Reading the Surface Around a Loop Glutamate: Questions on a Nanobody and an ACT Domain

One glutamate stands out on this target. It sits in a loop between two arginines that lie on helices, so a binder arriving here meets negative and positive charge side by side. The target is an ACT domain-containing protein from an unclassified member of Candidatus Omnitrophota, and the binder is a nanobody, a single antibody domain that reaches its target mainly through three loops, CDR1, CDR2 and CDR3. Every structure and every outcome below is computed, not measured, so each effect on binding is a prediction drawn from a model.

Target sequence: MIKNVKLAKEIVVMAEHKPGVFAAVASVLADRGISMTAVSAQAAGGVGLINFVADEHLRACDLLRKKKMPYHENGVLLVEVDDKPGIFRKLTSILASKKINILNVYGSAVKTYESCLLVLSTDNNQKASVLLRNAI
Starting binder sequence: QVQLAETGGGLVQPGGARTLSCAASESILSIHYMGWYRQAPGKPRELVAEILSSGDTFYGDSLKGRFTISRDNAANTVNLQMNNLAPEDTALYYCNASIKRKYFSFEYWGQGTQVTVSS

A model of the two together, with the target as the first chain:
């Protein structure tokens, strides 16, 4: 069951793939009391990519800029769901029915509330947001 | 929806002091983050001070301990005490708040209050 949907921003840190990059990002955020609500880290071809949603987006961006850590922002959907069988089928069917492509999906590692958070990137986030809200 | 209202701006002499107050439409005890930013004409908005629900505070680097942020629970305000003001402190000062509801954060801004330090 889709519980809530919000248009938001994610932060992307792209760096040479080497030990300690994720720890550095995590450390500067933790020093200012900023939580990474959901995180995806991956590496390919010598490049490391960290995508995350911070609980304080403006503060996170200001801090990364102040620490001279290159980053950029992407528009995303935050989708709160019940973690029950068939939720991904429902989500993907709604978007596919209107030919909206999912470009990236990641989520929170743990249930903090009786639900989970998915972070969703599509080729039409505005339209996706309307469709998913109608399915609540 | 949280509404924020700044007061305390105005004209001040160099070396003077001033307290800005930010009133919130709901209890400041329930607000995760409140902060003060400022913006001078033609310049980017910059952090002045912030206070978390934990009581932790952080300040912008250029302020050299001249500014103090605090909560006034009885008045339901977050206050910015500014001391030893100089012309470079002339700016529009904004109150900012962030509320967390489960996985979602919502940010709110006040209209701003002008502080002008005569040269």
């Amino acid at each position: 069951m889709i519980k809530n949907v919000k248009l938001a921003k994610e932060i992307v840190v792209m760096a040479e793939h080497k030990p300690g990059v994720f720890a550095a990002v995590a450390s500067v955020l933790a020093d200012r009391g900023i939580s990474m609500t959901a995180v995806s880290a991956q590496a390919a071809g010598g490049v490391g990519l960290i995508n995350f949603v911070a609980d304080e987006h403006l503060r996170a961006c200001d801090l990364l800029r102040k620490k001279k850590m290159p980053y950029h922002e992407n528009g995303v959907l935050l989708v709160e769901v019940d973690d029950k069988p068939g939720i991904f089928r429902k989500l993907t069917s709604i978007l596919a029915s209107k030919k909206i492509n999912i470009l990236n999906v990641y989520g929170s590692a743990v249930k903090t509330y009786e639900s989970c958070l998915l972070v969703l990137s599509t080729d039409n986030n505005q339209k996706a947001s309307v469709l998913l809200r109608n399915a609540i | 929806q949280v509404q924020l209202a700044e007061t305390g701006g105005g004209l001040v002499q160099p070396g003077g002091a001033r307290t800005l107050s930010c009133a919130a439409s709901e209890s400041i005890l329930s607000i995760h983050y409140m902060g003060w930013y400022r913006q001078a004409p033609g310049k980017p908005r910059e952090l002045v001070a912030e206070i978390l629900s934990s009581g932790d505070t952080f300040y912008g680097d250029s302020l050299k301990g001249r500014f103090t942020i605090s909560r006034d629970n009885a008045a339901n305000t977050v206050n910015l005490q500014m001391n030893n003001l100089a012309p470079e402190d002339t700016a529009l000062y904004y109150c900012n708040a962030s509320i967390k509801r489960k996985y979602f954060s919502f940010e709110y801004w006040g209209q701003g209050t002008q502080v002008t330090v005569s040269s």

Residues are counted straight along each chain, without antibody numbering gaps. The glutamate is the target's E56, and the arginines are its R32 and R59. In the starting model, the binder's H32 and S98 hydrogen-bond to E56, Y33 packs against E56 and R59, and E50 forms salt bridges with both arginines. The binder's own E107 lies close to E56, like charge facing like. Further along, Y103 and F104 of CDR3 cover a strand surface that includes the target's L78, E80 and L117, while K102 pairs with E80. This starting design is the first current lead.

Is the variant with Y33H in CDR1 and F104L in CDR3 predicted to be the better binder here? No, it is predicted to be worse, so the starting design stays the current lead. Y33 packs on the target's E56 and R59, and F104 packs on N4, K6, L78, E80 and L117. The model doesn't place either replacement reliably, so there are no new contacts to compare. Both new side chains are smaller than the old ones, which may leave less surface covered, but the trial can't say which change matters more.

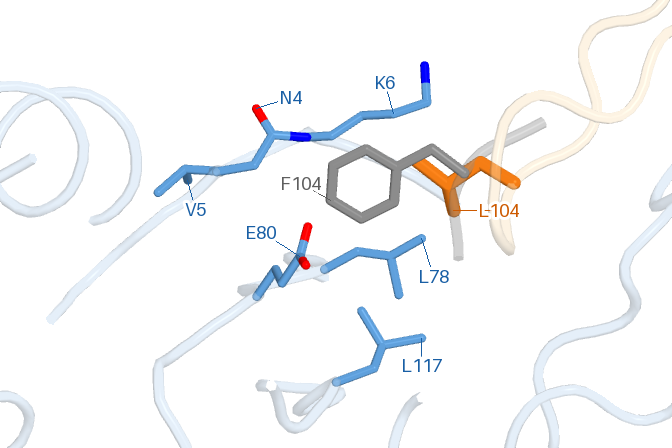
Close-up of F104L, with the old side chain gray, the new one orange and target residues including N4, K6, L78, E80 and L117 blue. In every panel, a dashed line is a polar contact in that particular model; the discussion ignores those that don't recur across predictions.

True or false: Y33L in CDR1 together with Y103R in CDR3 would cost the binder some of its binding to the target. True; a large loss is predicted, and the current lead is unchanged. Y103 packs on the target's T37, E80, Y113, S115, C116 and L117, and its side chain hydrogen-bonds to the backbone of T112 and S115. Y33 again gives up its packing on E56 and R59. The new side chains have no dependable modelled position. One plausible reason is that a charged arginine is a poor substitute for an aromatic ring beside C116 and L117, though the leucine may share the blame.

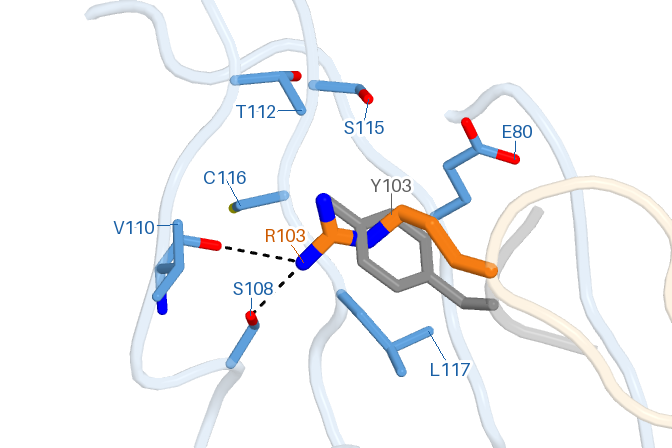
Close-up of Y103R with target residues including E80, T112, S115, C116 and L117.

Should K102R in CDR3 be avoided? Not necessarily; it is predicted to be neutral, and the current lead is kept as it is. K102 forms a salt bridge with the target's E80 and packs on Y113. R102 does both as well, and also packs on E80, while its positive charge comes close to the target's K3. Nearby, the binder's F104 picks up packing on V5. The likely reason for the even result is that both side chains are long and positively charged, so the pairing with E80 survives.

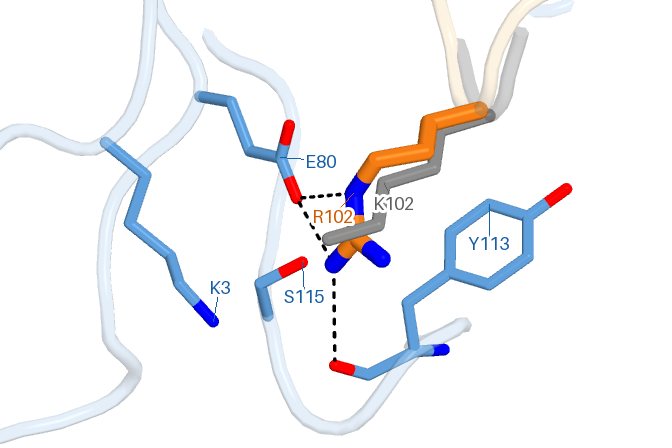
Close-up of K102R with target residues K3, E80, Y113 and S115.

Is the variant with Y33R in CDR1 and Y103F in CDR3 predicted to be the better binder here? Yes, it is predicted to be better, and it becomes the current lead. R33 forms a salt bridge with the target's E56 and packs on R59, despite the like charge there. F103 loses the tyrosine's side-chain hydrogen bonds to the backbone of T112 and S115 but still packs on T37, E80, T112, S115, C116 and L117, and its own backbone now bonds to T37. The whole pose shifts: H32 loses its contacts with E56, and K100 its packing on D55, while L52 gains packing on R32 and G33. The new charge pairing at E56 may help, but the two changes arrive together and can't be credited separately.

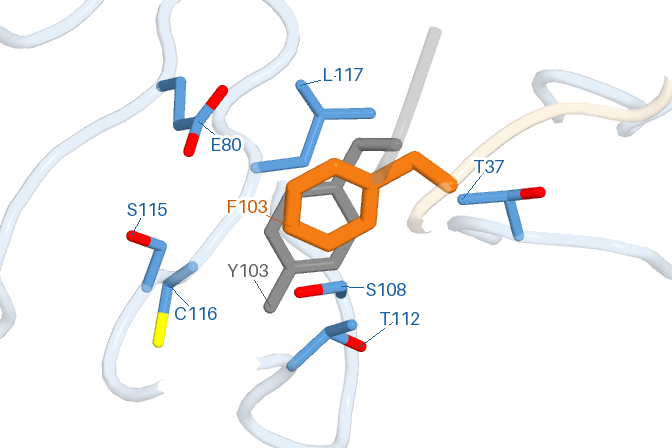
Close-up of Y103F with target residues including T37, E80, T112, S115, C116 and L117.

True or false: E107D in CDR3 would cost the binder some of its binding to the target. False; it is predicted to gain binding, and it joins the current lead. This change is made alone, so the predicted gain belongs to it. E107 sits near the target's E56, where like charges repel. D107 has the same charge on a shorter side chain, and in the model it forms a salt bridge with R59 instead. That exchange of a repulsion for an attraction is the likely reason. Other contacts rearrange: R33 gains hydrogen bonds to the backbone of R32 and G33, while E50 loses its salt bridge with R59 and L52 its packing on R32 and G33.

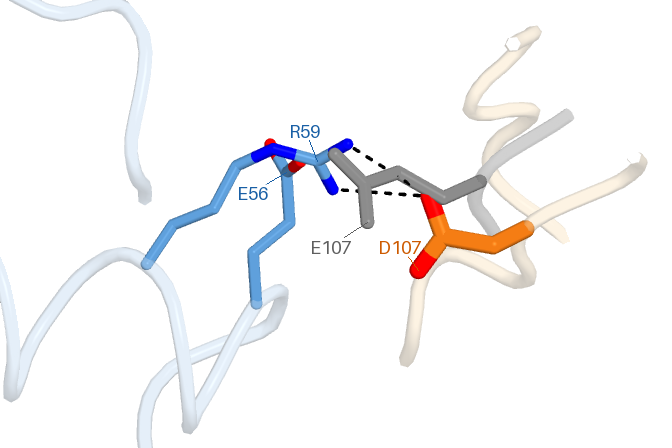
Close-up of E107D with target residues E56 and R59.

Should F103V together with D107E, both in CDR3, be avoided? Yes, binding is predicted to drop by a large margin, and the current lead stands. The first change replaces the ring that packs on the target's T37, E80, T112, S115, C116 and L117. The second brings back the starting glutamate in place of the aspartate that pairs with R59. Neither new side chain is placed with confidence. Valine is much smaller than phenylalanine and probably fills less of that surface, but the pair doesn't show how much each change contributes.

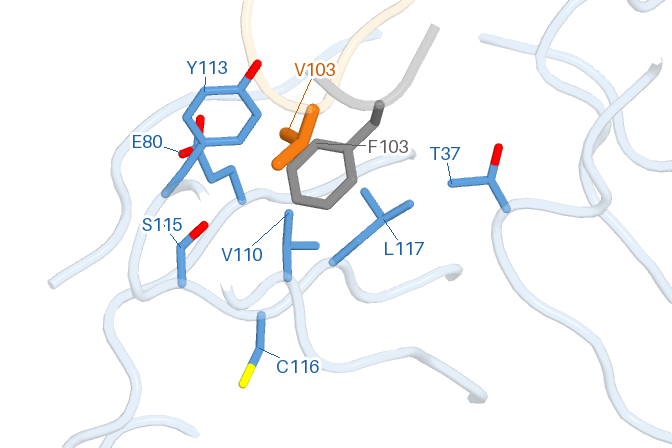
Close-up of F103V with target residues including T37, E80, Y113, S115, C116 and L117.

Is the variant with S98V, F104Y and S105A, all in CDR3, predicted to be the better binder here? Yes, it is predicted to be better, and all three changes pass into the current lead. S98 hydrogen-bonds to the target's E56, whereas V98 packs on it. F104, which in the shifted pose packs on V53, A54, D55, L78 and L117, gives way to Y104, which hydrogen-bonds to N4. S105 packs on E56 and shares a backbone hydrogen bond with D55; A105 packs on D55. Elsewhere, K100 gains hydrogen bonds to S35 and the backbone of G33 and packs on D55, while R33 loses its bond to the backbone of G33 and F103 its bond to T37. With contacts both won and lost, the gain can't be pinned on any one of the three.

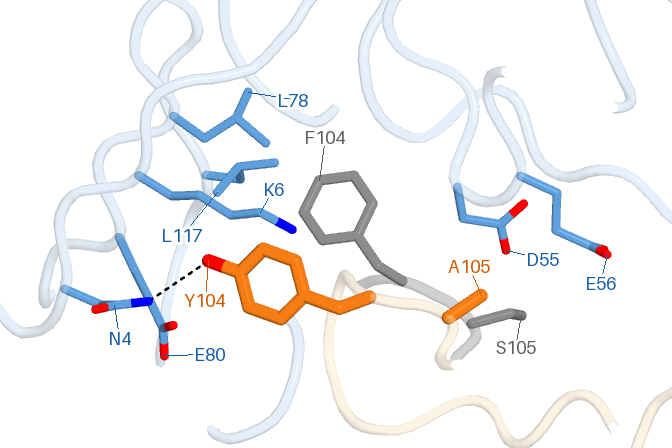
Close-up of F104Y and S105A with target residues including N4, K6, D55, E56, L78 and L117.

True or false: R33H in CDR1 together with V98Y in CDR3 would cost the binder some of its binding to the target. True; the predicted loss is large, and the current lead is retained. R33 has a salt bridge with the target's E56, packing on R59 and a hydrogen bond to the backbone of R32, and V98 also packs on E56. Both changes therefore fall around the same glutamate. Histidine is shorter than arginine and usually carries less positive charge, so it may pair less well with E56. The new side chains can't be located reliably, and the effect of the tyrosine remains unknown.

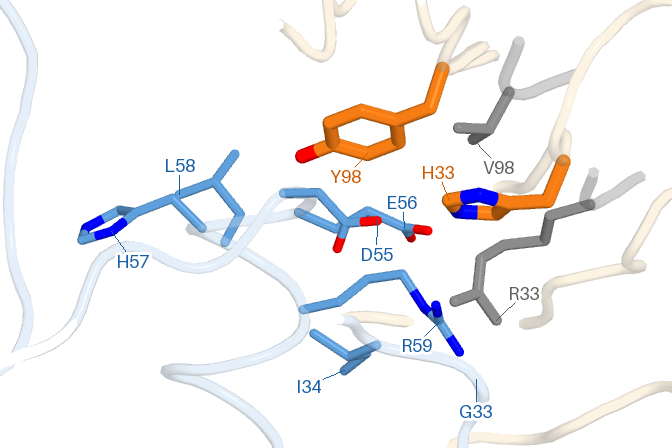
Close-up of R33H and V98Y with target residues including G33, D55, E56 and R59.

Should L52R in CDR2 be avoided? Yes, binding is predicted to drop, and leucine stays in the current lead. On paper the change looks generous: L52 only grazes the target's R32 and G33, whereas R52 packs on both and hydrogen-bonds to the backbone of D31. Meanwhile, the binder's R33 loses its packing on R59. A likely cost is the extra positive charge set against R32, which is already positive. More contacts don't guarantee a better predicted binder.

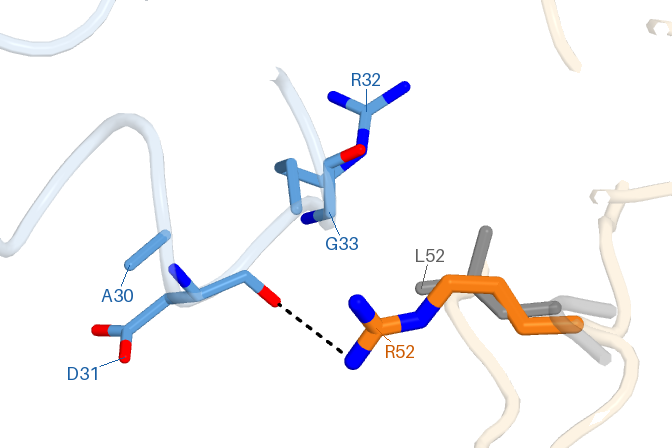
Close-up of L52R with target residues A30, D31, R32 and G33.

Is the variant with L52Y in CDR2 and Y104I in CDR3 predicted to be the better binder here? No, it is predicted to be far worse, and the current lead carries on. Y52 packs on the target's R32 and hydrogen-bonds to its backbone, and E50 regains a salt bridge with R59. On the other side, I104 has only slight contact with D55 and loses the hydrogen bond that Y104 makes to N4, as isoleucine has no polar group to replace it. The binder's Y37 and N96 also lose their hydrogen bonds to R59. These losses fit the result, but they don't separate the two changes.

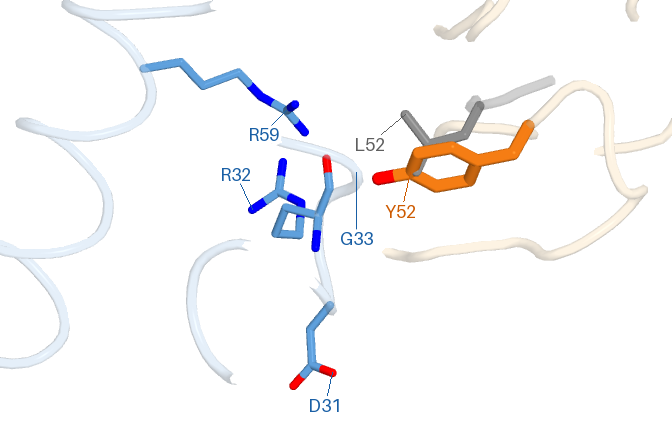
Close-up of L52Y with target residues D31, R32, G33 and R59.

True or false: R33V in CDR1 together with F58R in CDR2 would cost the binder some of its binding to the target. True; much of it is predicted to go, and the current lead is left alone. R33 forms a salt bridge with the target's E56, and F58 packs on R32. Valine has no charge to offer E56, while an arginine at 58 would bring positive charge towards R32. Either could plausibly hurt, but the new side chains have no trustworthy placement, and the trial doesn't tell them apart.

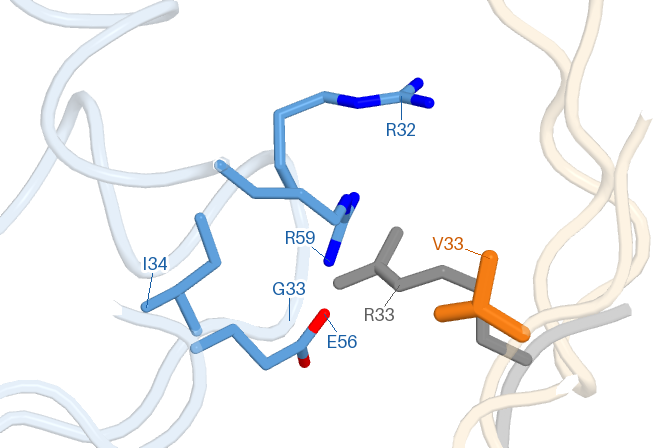
Close-up of R33V with target residues including R32, G33, E56 and R59.

Should E50G in CDR2 together with A105S in CDR3 be avoided? Yes, a large drop in binding is predicted, and neither change is taken up. E50 forms a salt bridge with the target's R32, and A105 packs on D55. Glycine has no side chain, so it can't supply the negative charge that R32 meets in the current lead. That is a reasonable suspect, but A105S also restores the starting serine, and with neither residue confidently modelled its share is unclear.

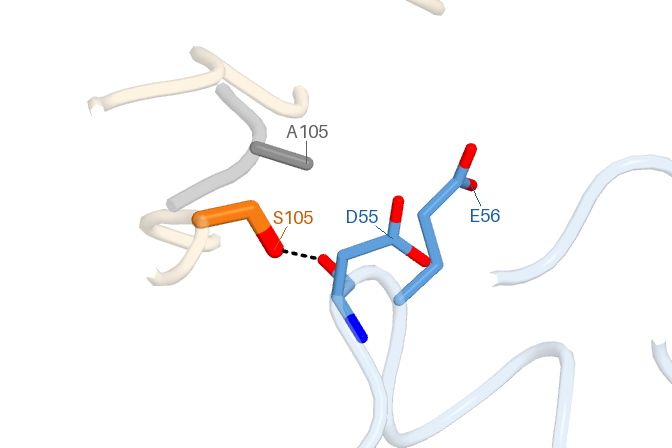
Close-up of A105S with target residues D55 and E56.

Is the variant with F58I in CDR2 and N96Y and F103V in CDR3 predicted to be the better binder here? No, it is predicted to be far worse, and the current lead remains. F58 packs on the target's R32, N96 hydrogen-bonds to R59, and F103 packs on T37, E80, T112, S115, C116 and L117. Two of the changes swap an aromatic ring for a smaller aliphatic side chain, which may weaken the packing. No reliable position emerges for any of the three, so the loss can't be divided among them.

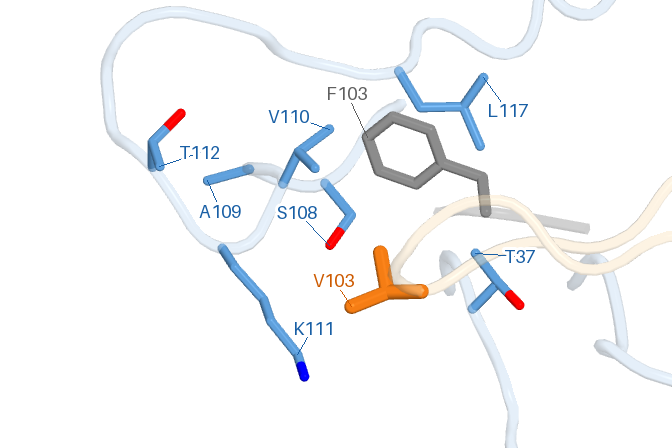
Close-up of F103V with target residues including T37, V110, T112 and L117.

True or false: K102R in CDR3, now made on the improved design, would cost the binder some of its binding to the target. False; binding is predicted to be retained at about the same level, and lysine stays in the current lead. K102 forms a salt bridge with the target's E80, packs on Y113 and lies near the like charge of K3. R102 keeps the salt bridge and the packing on Y113, adds packing on T112 and is no longer noted as close to K3. As before, the shared positive charge probably explains why the exchange matters so little.

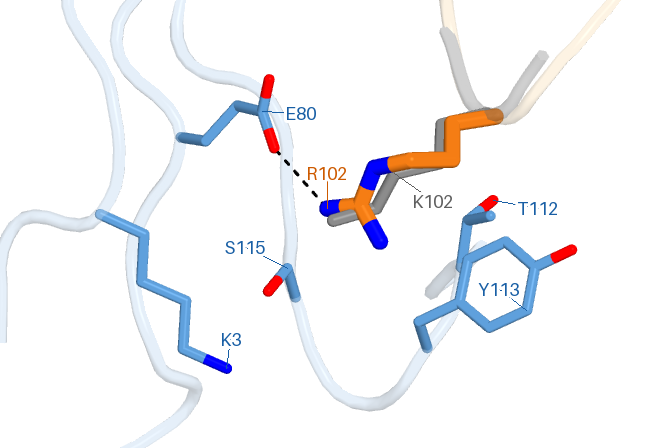
Close-up of K102R with target residues K3, E80, T112, Y113 and S115.

Should R33Y in CDR1 together with Y104F in CDR3 be avoided? Yes, binding is predicted to drop a long way, and the current lead holds. Both changes restore residues of the starting design. R33 forms a salt bridge with the target's E56, and Y104 hydrogen-bonds to N4. Tyrosine has no positive charge for E56, and phenylalanine has no hydroxyl for N4, so both polar links are probably lost. The model gives no firm view of the replacements, and it can't rank the two losses.

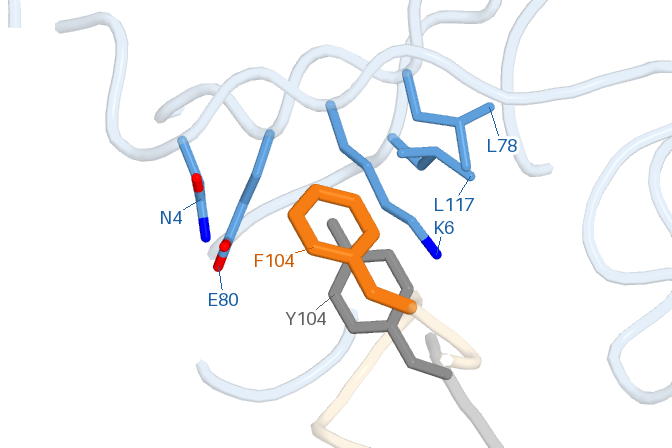
Close-up of Y104F with target residues N4, K6, L78, E80 and L117.

Is the variant with F58N in CDR2 and V98H in CDR3 predicted to be the better binder here? No, it is predicted to be far worse, and the current lead doesn't change. F58 packs on the target's R32, and V98 packs on E56. Asparagine is smaller than phenylalanine and has no aromatic ring, so it may cover R32 less well. What histidine does beside E56 can't be read from the model, which settles on no clear position for either residue.

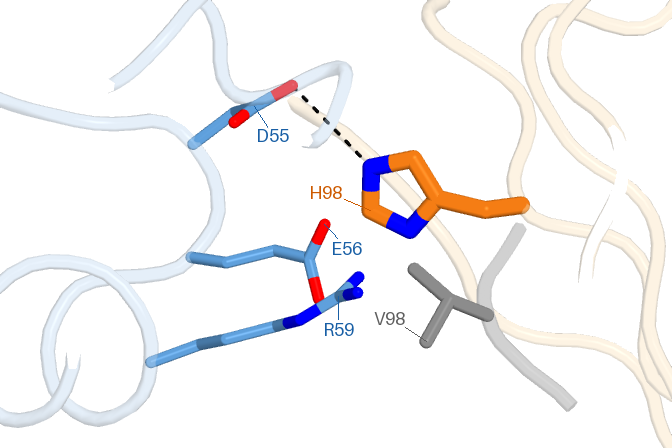
Close-up of V98H with target residues D55, E56 and R59.

True or false: R33Y in CDR1 together with E50L in CDR2 would cost the binder some of its binding to the target. True; the predicted loss is large, and both original residues stay. R33 forms a salt bridge with the target's E56, and E50 forms one with R32. Both replacements are uncharged, so neither can keep its pairing, which is the likeliest reason for the drop. The new side chains aren't confidently placed, and the trial doesn't show which pairing counts for more.

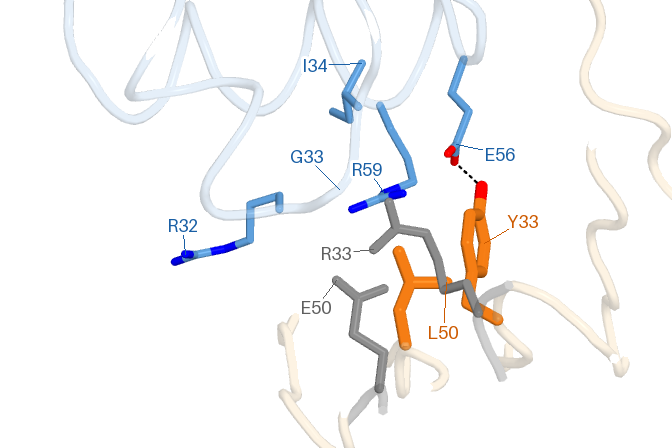
Close-up of R33Y and E50L with target residues including R32, G33, E56 and R59.

The overall best is therefore the lead that carries Y33R, S98V, Y103F, F104Y, S105A and E107D. It is predicted to bind far better than the starting design, and its modelled interface is confident.

Best binder sequence: QVQLAETGGGLVQPGGARTLSCAASESILSIHRMGWYRQAPGKPRELVAEILSSGDTFYGDSLKGRFTISRDNAANTVNLQMNNLAPEDTALYYCNAVIKRKFYAFDYWGQGTQVTVSS

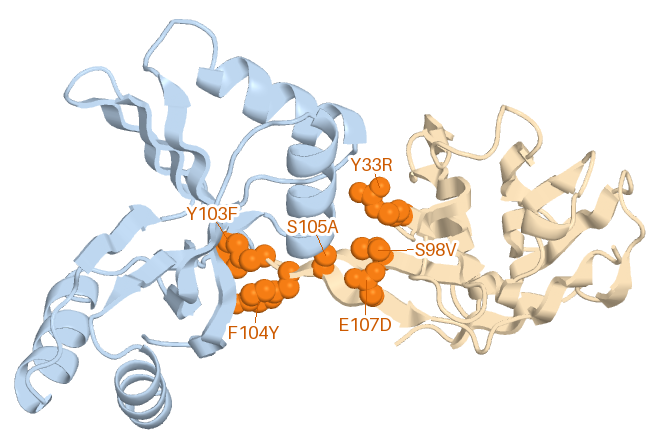
The whole final complex, with the target pale blue, the binder pale orange and the side chains that differ from the start shown as orange spheres.

What does this target want from a binder? Around the loop glutamate, the predictions favor matching each charge with its opposite. Position 33 suits arginine, which pairs with the target's E56; histidine, valine and tyrosine there all accompany large predicted losses, though always alongside a second change. Position 50 seems to need an acid for R32, since glycine and leucine both fare badly in pairs. Position 107 favors aspartate, which pairs with R59, and the evidence for it over glutamate is cleaner because that change is tested alone. Position 102 needs a long, positive side chain for E80, and lysine and arginine serve about equally well.

Along the strands, position 103 favors a broad aromatic ring against T37, C116 and L117; arginine and valine appear only in losing combinations. Position 104 does best with tyrosine, which reaches N4, and position 58 with phenylalanine packed on R32. Valine at 98, alanine at 105 and asparagine at 96 belong to the best design, but their separate worth is untested. The predictions advise against an arginine at position 52, beside R32, and against trading the ring at 103 for something small or charged. Where changes were made together, these lessons remain likely, not settled.